Substitutions in a nanobody against a Chromatiales nucleotidyltransferase domain-containing protein

Target sequence: MKANRCAPPDLAALAAAVRPLAGRYAWRLVVLFGSVARDGRGRDLDLAVLPRVEPDLLEQGRWWSDLDALVPGIALDLLVLGPATSPLTRFEVMREGRCLFEDTVGLFDREQDRAFFLYADTQWIRDRMRELGHGRGQD

Starting nanobody, numbered sequentially along the chain: QVQLVESGGGLVQAGGSLRLSCAASGILLRLYTVAWYRQDPGKQRALVARIETDGSTDYDDSVKGRFTISRDNAKNTVHLQMNSLKPEDTAVYYCNALFTLVDREYWGQGTQVTVSS

Predicted structure:
């Protein structure tokens, strides 16, 4: 049988460990992304958080520290989703991401749809710019 | 610091029982697949029993029906109940904790089990 790289029980255990932190810090959404989410294994644990209130750097540091304490000795990358997060970055998080926590049923699905729409909309513009740039030496 | 400490080993007569304990500090064992391995001198460590995060278990054929692995998440411990011990169960037993999502694992220092005839 094929090996299951990211077994569902291990995700459920991580989600359960994350839930108290999400309540403490008023996180709306926590998403596992990156190679672990995509491939079932990786070197880093990549977590994205959509907060109710945008944190300053000290708060982000506290969030990182508390998440790191759940998985000591494992490289943890924390991405805080906010207004400055690019459409590409949102798309990469949501495309193959796995929801660990949502404060409202359906939030993850809505954020996936939003990320896909924003990326697809701007991709047309990026393709247009490449086409124009490709012809600049002749045109 | 992450530390796994085994206890409960010792000398026992064949047919007897021992209960090994693995206590963790610095990690939450509930996030880990936990296993017991045993090692004879000069050989590689061999899997004896494994317990997953959802409580499901797996055993080497040589110990099925005699050994039971269990998890106590509230106490952050895992145990191996070893019944009907045989001289061939003599080995150093190691606790192993594996965070499967990123292949991070920790090992205890081992505890000696000696079964005399």
């Amino acid at each position: 049988m094929k090996a299951n790289r990211c077994a569902p029980p291990d995700l459920a255990a991580l989600a359960a460990a994350v839930r108290p932190l999400a309540g403490r810090y008023a996180w709306r959404l926590v998403v596992l992304f990156g190679s672990v989410a995509r491939d079932g294994r990786g070197r880093d644990l990549d977590l994205a958080v959509l907060p109710r209130v945008e944190p300053d750097l000290l708060e982000q540091g506290r969030w990182w520290s508390d998440l790191d304490a759940l998985v000591p000795g494992i490289a943890l990358d924390l991405l805080v989703l906010g207004p400055a997060t690019s459409p590409l970055t949102r798309f990469e998080v949501m495309r193959e991401g796995r929801c660990l926590f949502e404060d409202t049923v359906g939030l993850f699905d809505r954020e996936q749809d939003r990320a896909f729409f924003l990326y697809a909309d701007t991709q047309w513009i990026r393709d247009r710019m490449r086409e124009l740039g490709h012809g600049r030496g002749q045109d | 610091q992450v530390q796994l400490v085994e206890s409960g080993g010792g000398l026992v007569q064949a047919g007897g029982s021992l209960r090994l304990s693995c206590a963790a500090s610095g990690i939450l064992l509930r996030l880990y697949t936990v296993a017991w391995y045993r090692q004879d001198p000069g050989k590689q460590r061999a899997l004896v029993a494994r317990i997953e995060t959802d409580g499901s278990t797996d055993y080497d054929d040589s110990v099925k029906g005699r050994f039971t692995i269990s998890r106590d998440n509230a106490k952050n411990t895992v145990h191996l109940q070893m019944n009907s011990l045989k001289p061939e169960d003599t080995a150093v037993y190691y606790c192993n904790a594996l965070f499967t999502l990123v292949d991070r694992e920790y090992w205890g220092q081992g505890t000696q089990v000696t079964v005399s005839s």

Every structure and outcome here reflects a prediction model's view of the interface, and none is a laboratory measurement.

True or false: Thr100Met and Arg104Phe, both in CDR3, make the nanobody a weaker predicted binder than its parent, the best design so far.

Result: True, predicted binding weakens. In the parent, the binder's Thr100 hydrogen-bonds to the target's Asp10, while Arg104 hydrogen-bonds to the backbone of target Gly73 and rests against Ile74. Neither new side chain can donate such a bond, and the model cannot place the variant with confidence. Either substitution could be responsible, and neither is kept.

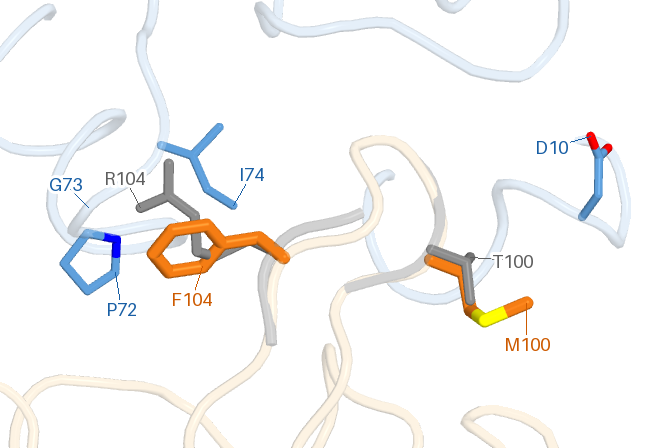
Arg104Phe and Thr100Met with target Asp10, Pro72, Gly73 and Ile74, showing old side chains in gray, new ones in orange and target residues in blue. Throughout, dashed lines are the polar contacts of just the one model drawn; the text goes by what most predictions agree on, which may be fewer bonds.

Does Leu31Met, in CDR1, hurt predicted binding?

Result: Yes, it does. The binder's Leu31 lies against a nonpolar, helical patch formed by target Ala13, Ala17 and Leu70. Methionine is also hydrophobic, but it is longer, unbranched and more flexible, and the variant has no reliable pose. The patch probably selects for shape as well as hydrophobicity. Leu31 stays.

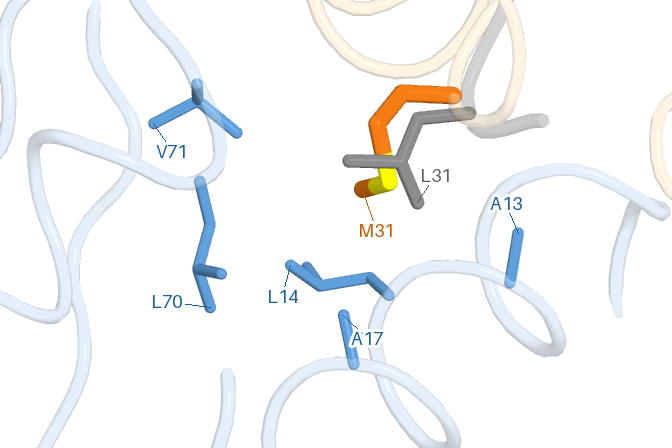
Leu31Met with target Ala13, Leu14, Ala17, Leu70 and Val71.

Had Thr33Ser in CDR1 and Leu101Glu in CDR3 been adopted, would the nanobody be expected to hold the target more firmly?

Result: No, less firmly. The binder's Thr33 only grazes target Asp10, whereas Leu101 nestles against target Cys6, Asp10 and Val36 and forms a backbone-to-backbone hydrogen bond with Gly42. Glutamate would bring a negative charge into this partly nonpolar site, beside the already negative Asp10. That is a plausible reason why no dependable pose emerges, though Thr33Ser may contribute. The parent is unchanged.

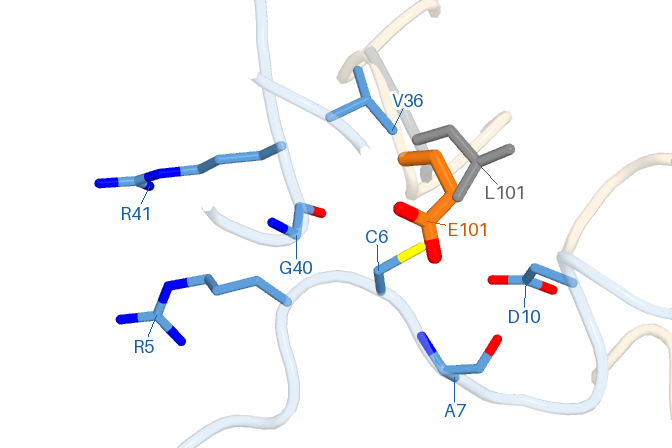
Leu101Glu, laid onto the parent's pose, with target Arg5, Cys6, Ala7, Asp10, Val36, Gly40 and Arg41.

A colleague expects Ile27Arg in CDR1, together with Tyr106Lys in CDR3, to bind more poorly than the parent. Does the prediction agree?

Result: Yes, it sides with the colleague. Both binder positions meet Pro72 in a target loop, Ile27 through nonpolar contact and Tyr106 through a hydrogen bond to the backbone. Long, positively charged side chains seem poor partners for a proline ring, and the modelled placement becomes uncertain. Their separate effects are unknown, and both are dropped.

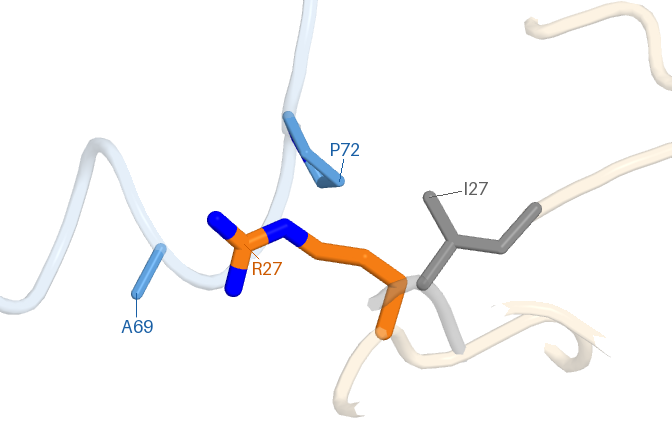
Ile27Arg with target Ala69 and Pro72.

True or false: Leu31Pro in CDR1, combined with Asp54Asn in CDR2, weakens predicted binding.

Result: True. Proline cannot reach as far as the binder's Leu31 toward target Ala13, Ala17 and Leu70, and it constrains the backbone. Asp54 leans on target Pro9, and asparagine keeps its size while removing its charge. The proline looks the likelier cause of the poorly defined pose, but this pair cannot establish that. The starting design remains the parent.

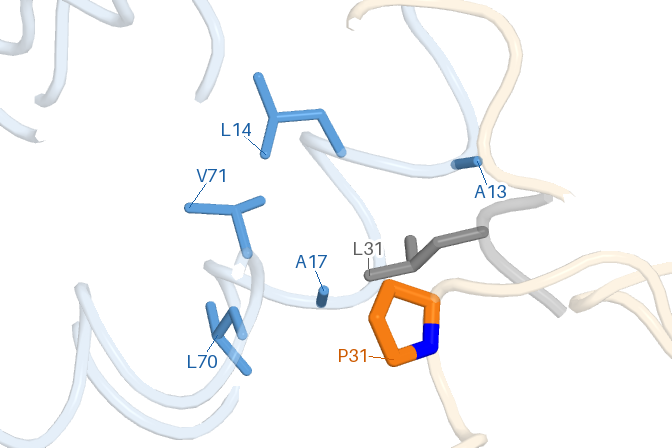
Leu31Pro with target Ala13, Leu14, Ala17, Leu70 and Val71.

Do Thr53Met in CDR2 and Val102Leu in CDR3 hurt computed binding?

Result: Yes, they do. The binder's Thr53 hydrogen-bonds to target Asp10 and the backbone of Pro9, and also touches Ala13. Methionine lacks the hydroxyl those bonds need. Val102 fits against target Gly42 and Ile74, where the larger leucine may be crowded. Either problem could explain why the model finds no convincing arrangement, and neither substitution goes forward.

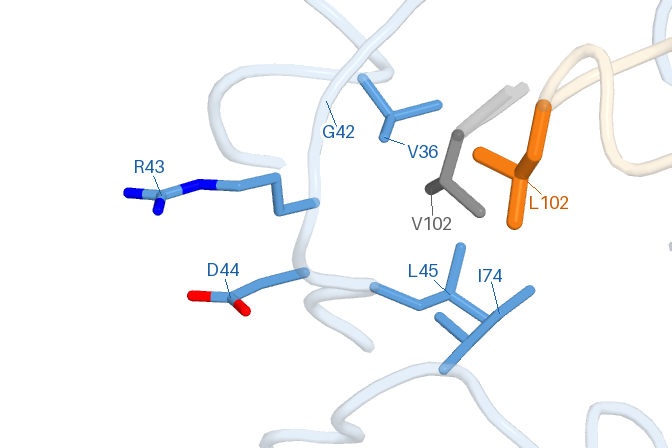
Val102Leu with target Val36, Gly42, Arg43, Asp44, Leu45 and Ile74.

With Val102Thr and Arg104His in CDR3, would the modelled nanobody grip the target more firmly?

Result: Yes, more firmly. The binder's Thr102, nearly the same shape as valine, keeps the contacts with target Gly42 and Ile74 and also meets Arg43. His104 still lies against Ile74 but gives up arginine's hydrogen bond to Gly73, so that bond is evidently dispensable here. This variant alone cannot show which substitution helps. It becomes the parent.

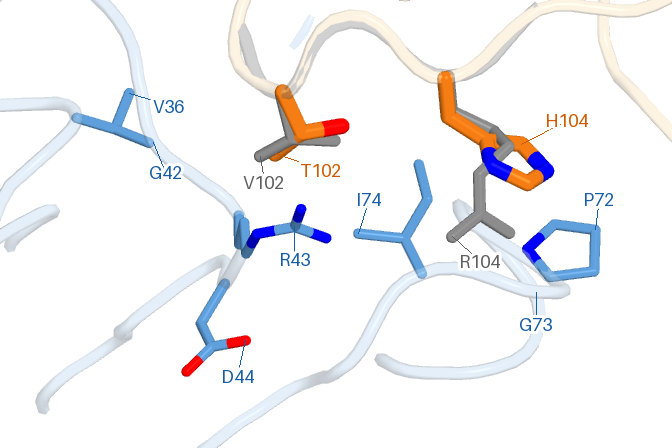
Val102Thr and Arg104His with target Val36, Gly42, Arg43, Asp44, Pro72, Gly73 and Ile74.

Is a colleague justified in expecting Thr102Ser to bind more poorly than this parent?

Result: Yes, predicted binding is far weaker. Serine keeps the hydroxyl of the binder's Thr102 but loses its methyl group. The parent's fit against target Gly42, Arg43 and Ile74 gives way to a complex the model cannot settle on, which suggests that filling this space with a branched side chain matters more than offering a hydroxyl. Thr102 is retained.

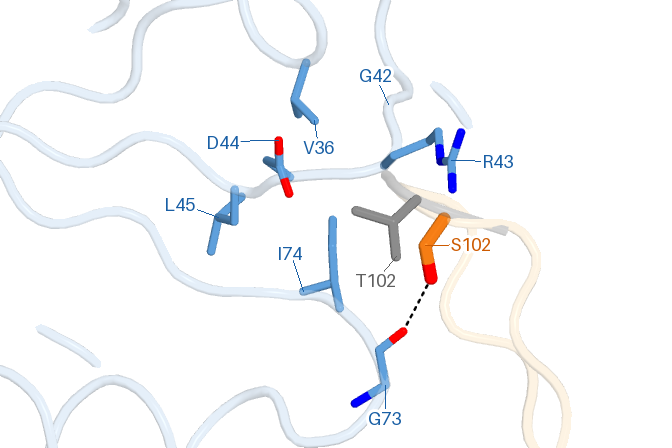
Thr102Ser with target Val36, Gly42, Arg43, Asp44, Leu45, Gly73 and Ile74.

True or false: Asp103Leu, in CDR3, makes the nanobody a weaker predicted binder.

Result: False; predicted binding barely shifts. In the parent, the binder's Asp103 forms a salt bridge with Arg41 in a target loop, while leucine only brushes that arginine. The bridge apparently adds little, perhaps because water competes well for these charges. With nothing gained, Asp103 stays.

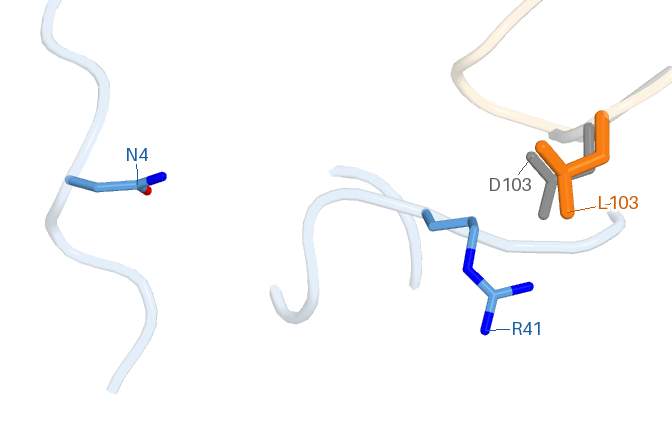
Asp103Leu with target Asn4 and Arg41.

Does the reversion Thr102Val hurt predicted binding?

Result: No, it is essentially unchanged. Valine at this binder position touches target Gly42, Arg43 and Ile74 just as threonine does. Taken with the serine variant, this points to a need for a compact side chain branched at the beta carbon, with the hydroxyl optional. It also implies that Arg104His supplies most of the earlier gain, perhaps because a compact ring suits target Ile74 better than a long, charged chain. The parent keeps Thr102.

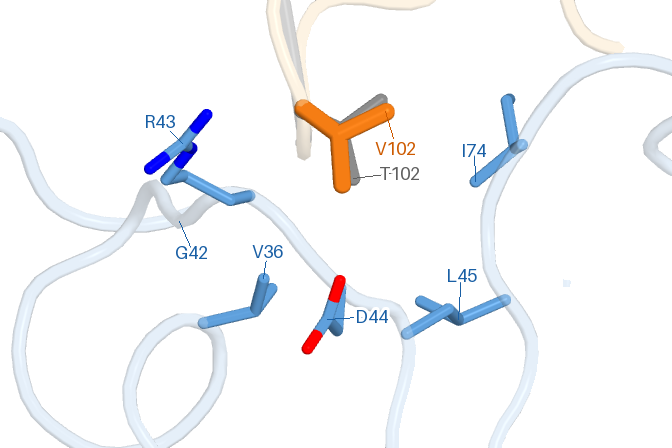
Thr102Val with target Val36, Gly42, Arg43, Asp44, Leu45 and Ile74.

Had Glu52Asp in CDR2 and Tyr106Phe in CDR3 been made, would the predicted hold on the target be firmer?

Result: No, about as firm as before. The binder's Glu52 sits near the like charge of target Asp10, and the shorter aspartate makes no lasting contact. Phe106 lacks tyrosine's hydroxyl, so it loses the hydrogen bond to the backbone of target Pro72 and scarcely reaches that residue. Eased repulsion may offset the lost bond, or both effects may be small. Neither substitution is adopted.

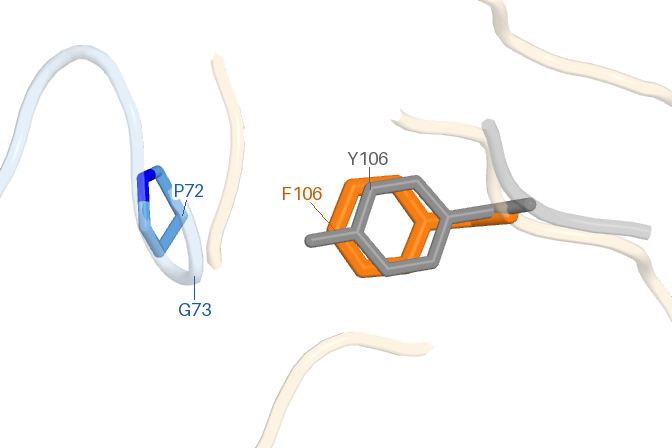
Tyr106Phe with target Pro72 and Gly73.

A colleague suspects that Gly26Tyr, in CDR1, lowers predicted affinity. Is that so?

Result: Yes, the variant is predicted to bind more poorly. Glycine and tyrosine at this binder position make only glancing contact with target Pro72, so the contacts do not explain the loss. Possibly the loop needs a backbone conformation that glycine adopts more easily. Gly26 remains.

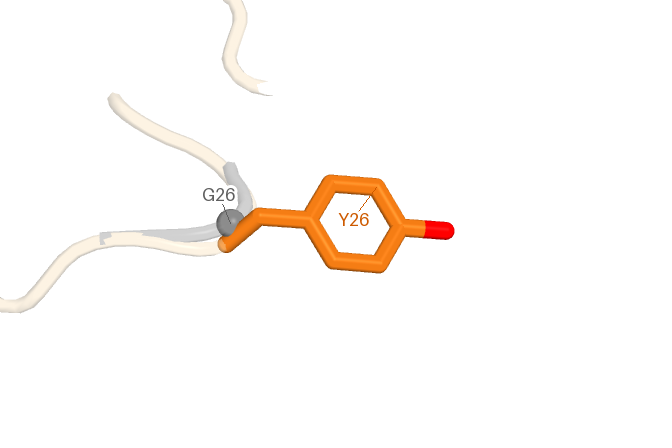
Gly26Tyr, with no target residue close enough to be drawn.

True or false: Leu28Pro, in CDR1, weakens computed binding.

Result: False, it strengthens it. The binder's Leu28 has no consistent contact with the target, whereas Pro28 settles against target Leu70. Over in CDR3, Phe99 also gains contact with target Leu45. Proline may both supply a nonpolar surface and stiffen CDR1 in a shape that seats the nanobody better. This variant becomes the parent.

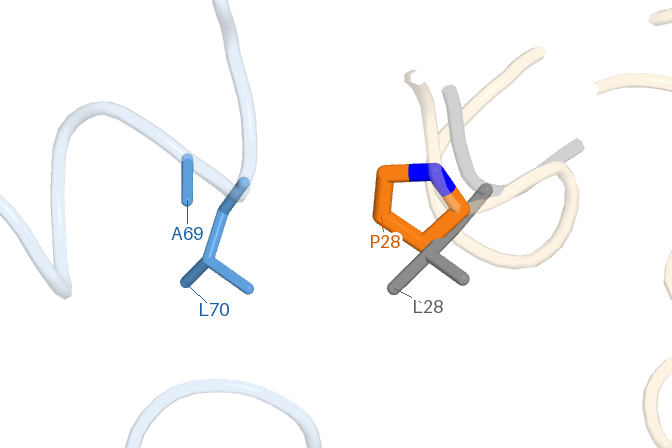
Leu28Pro with target Ala69 and Leu70.

Does Arg30Trp, also in CDR1, hurt predicted binding?

Result: No, it helps. In the parent, the binder's Arg30 only skims target Ala13, Ala17 and Leu70. Tryptophan lies against Ala13, Ala16 and Ala17. These small side chains leave an open, nonpolar helix face, which a broad aromatic ring probably covers better than a flexible, charged chain can. Trp30 is carried forward.

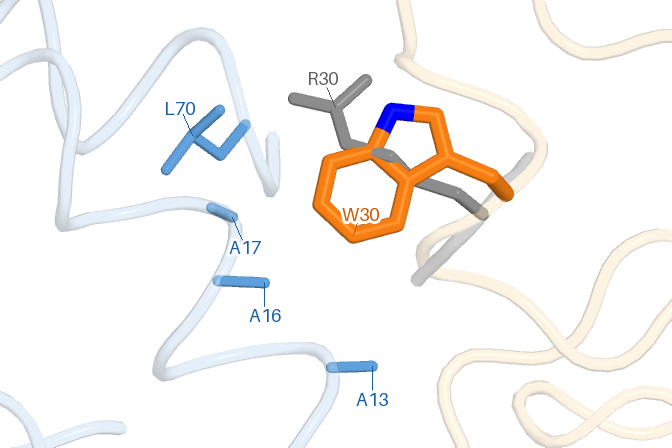
Arg30Trp with target Ala13, Ala16, Ala17 and Leu70.

With Leu31Ala next to that tryptophan, would the nanobody be expected to hold on more firmly?

Result: No, far less firmly. The binder's Leu31 now contacts target Ala13, Leu14, Ala17 and Leu70. Alanine probably leaves a gap among them, and the model loses confidence in the pose. Since the longer methionine also fares worse, leucine's particular size and branching appear to matter. Leu31 is kept.

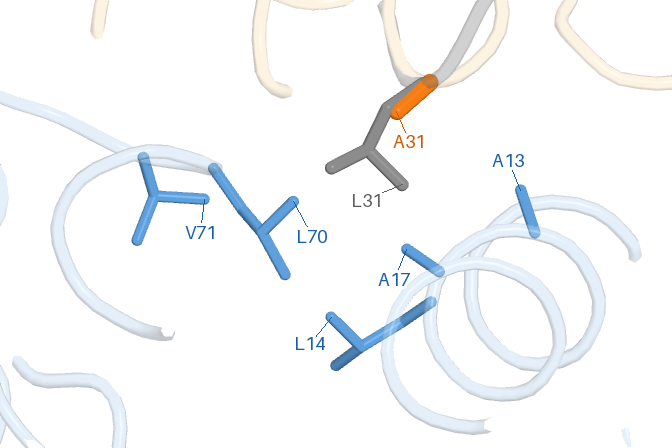
Leu31Ala, laid onto the parent's pose, with target Ala13, Leu14, Ala17, Leu70 and Val71.

The best design overall carries Leu28Pro, Arg30Trp, Val102Thr and Arg104His. It is predicted to bind far better than the starting nanobody, and its interface is modelled with confidence.

Final sequence: QVQLVESGGGLVQAGGSLRLSCAASGIPLWLYTVAWYRQDPGKQRALVARIETDGSTDYDDSVKGRFTISRDNAKNTVHLQMNSLKPEDTAVYYCNALFTLTDHEYWGQGTQVTVSS

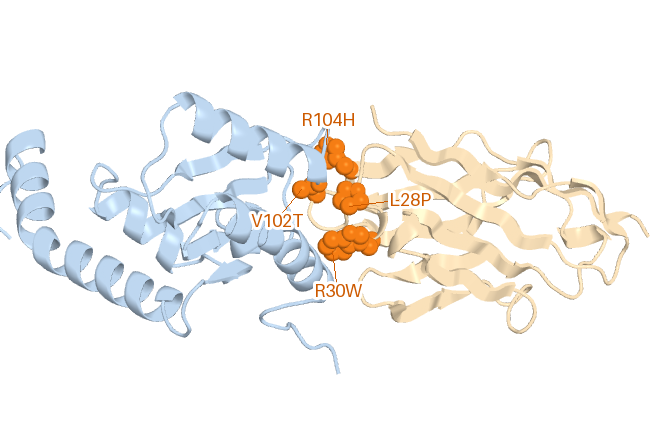
The whole final complex, with the target in pale blue, the binder in pale orange and the side chains that differ from the start as orange spheres.

On the target's helical patch, the predictions favor close-fitting nonpolar side chains from CDR1: leucine at binder position 31 among Ala13, Leu14, Ala17 and Leu70, tryptophan at 30 across the alanines, and proline at 28 against Leu70. Around target Gly42 and Ile74, they favor threonine or valine at binder position 102 and histidine over arginine at 104.

The best model also keeps the binder's Thr53 and Thr100 hydrogen-bonded to target Asp10, Leu101 against Val36, and Ile27 against Pro72, although these are only ever changed in pairs with other residues. The binder's Phe99, against target Val71 and Ile74, and Tyr32, bonded to the backbone of Leu70, are untested. The salt bridge from binder Asp103 appears optional, and the hydrogen bond from Tyr106 may be too.

The predictions argue most strongly against shrinking binder positions 31 or 102, and also against methionine at 31 or tyrosine at 26. More tentatively, they discourage removing the hydroxyls at 53 and 100, or putting charges at 27, 101 and 106.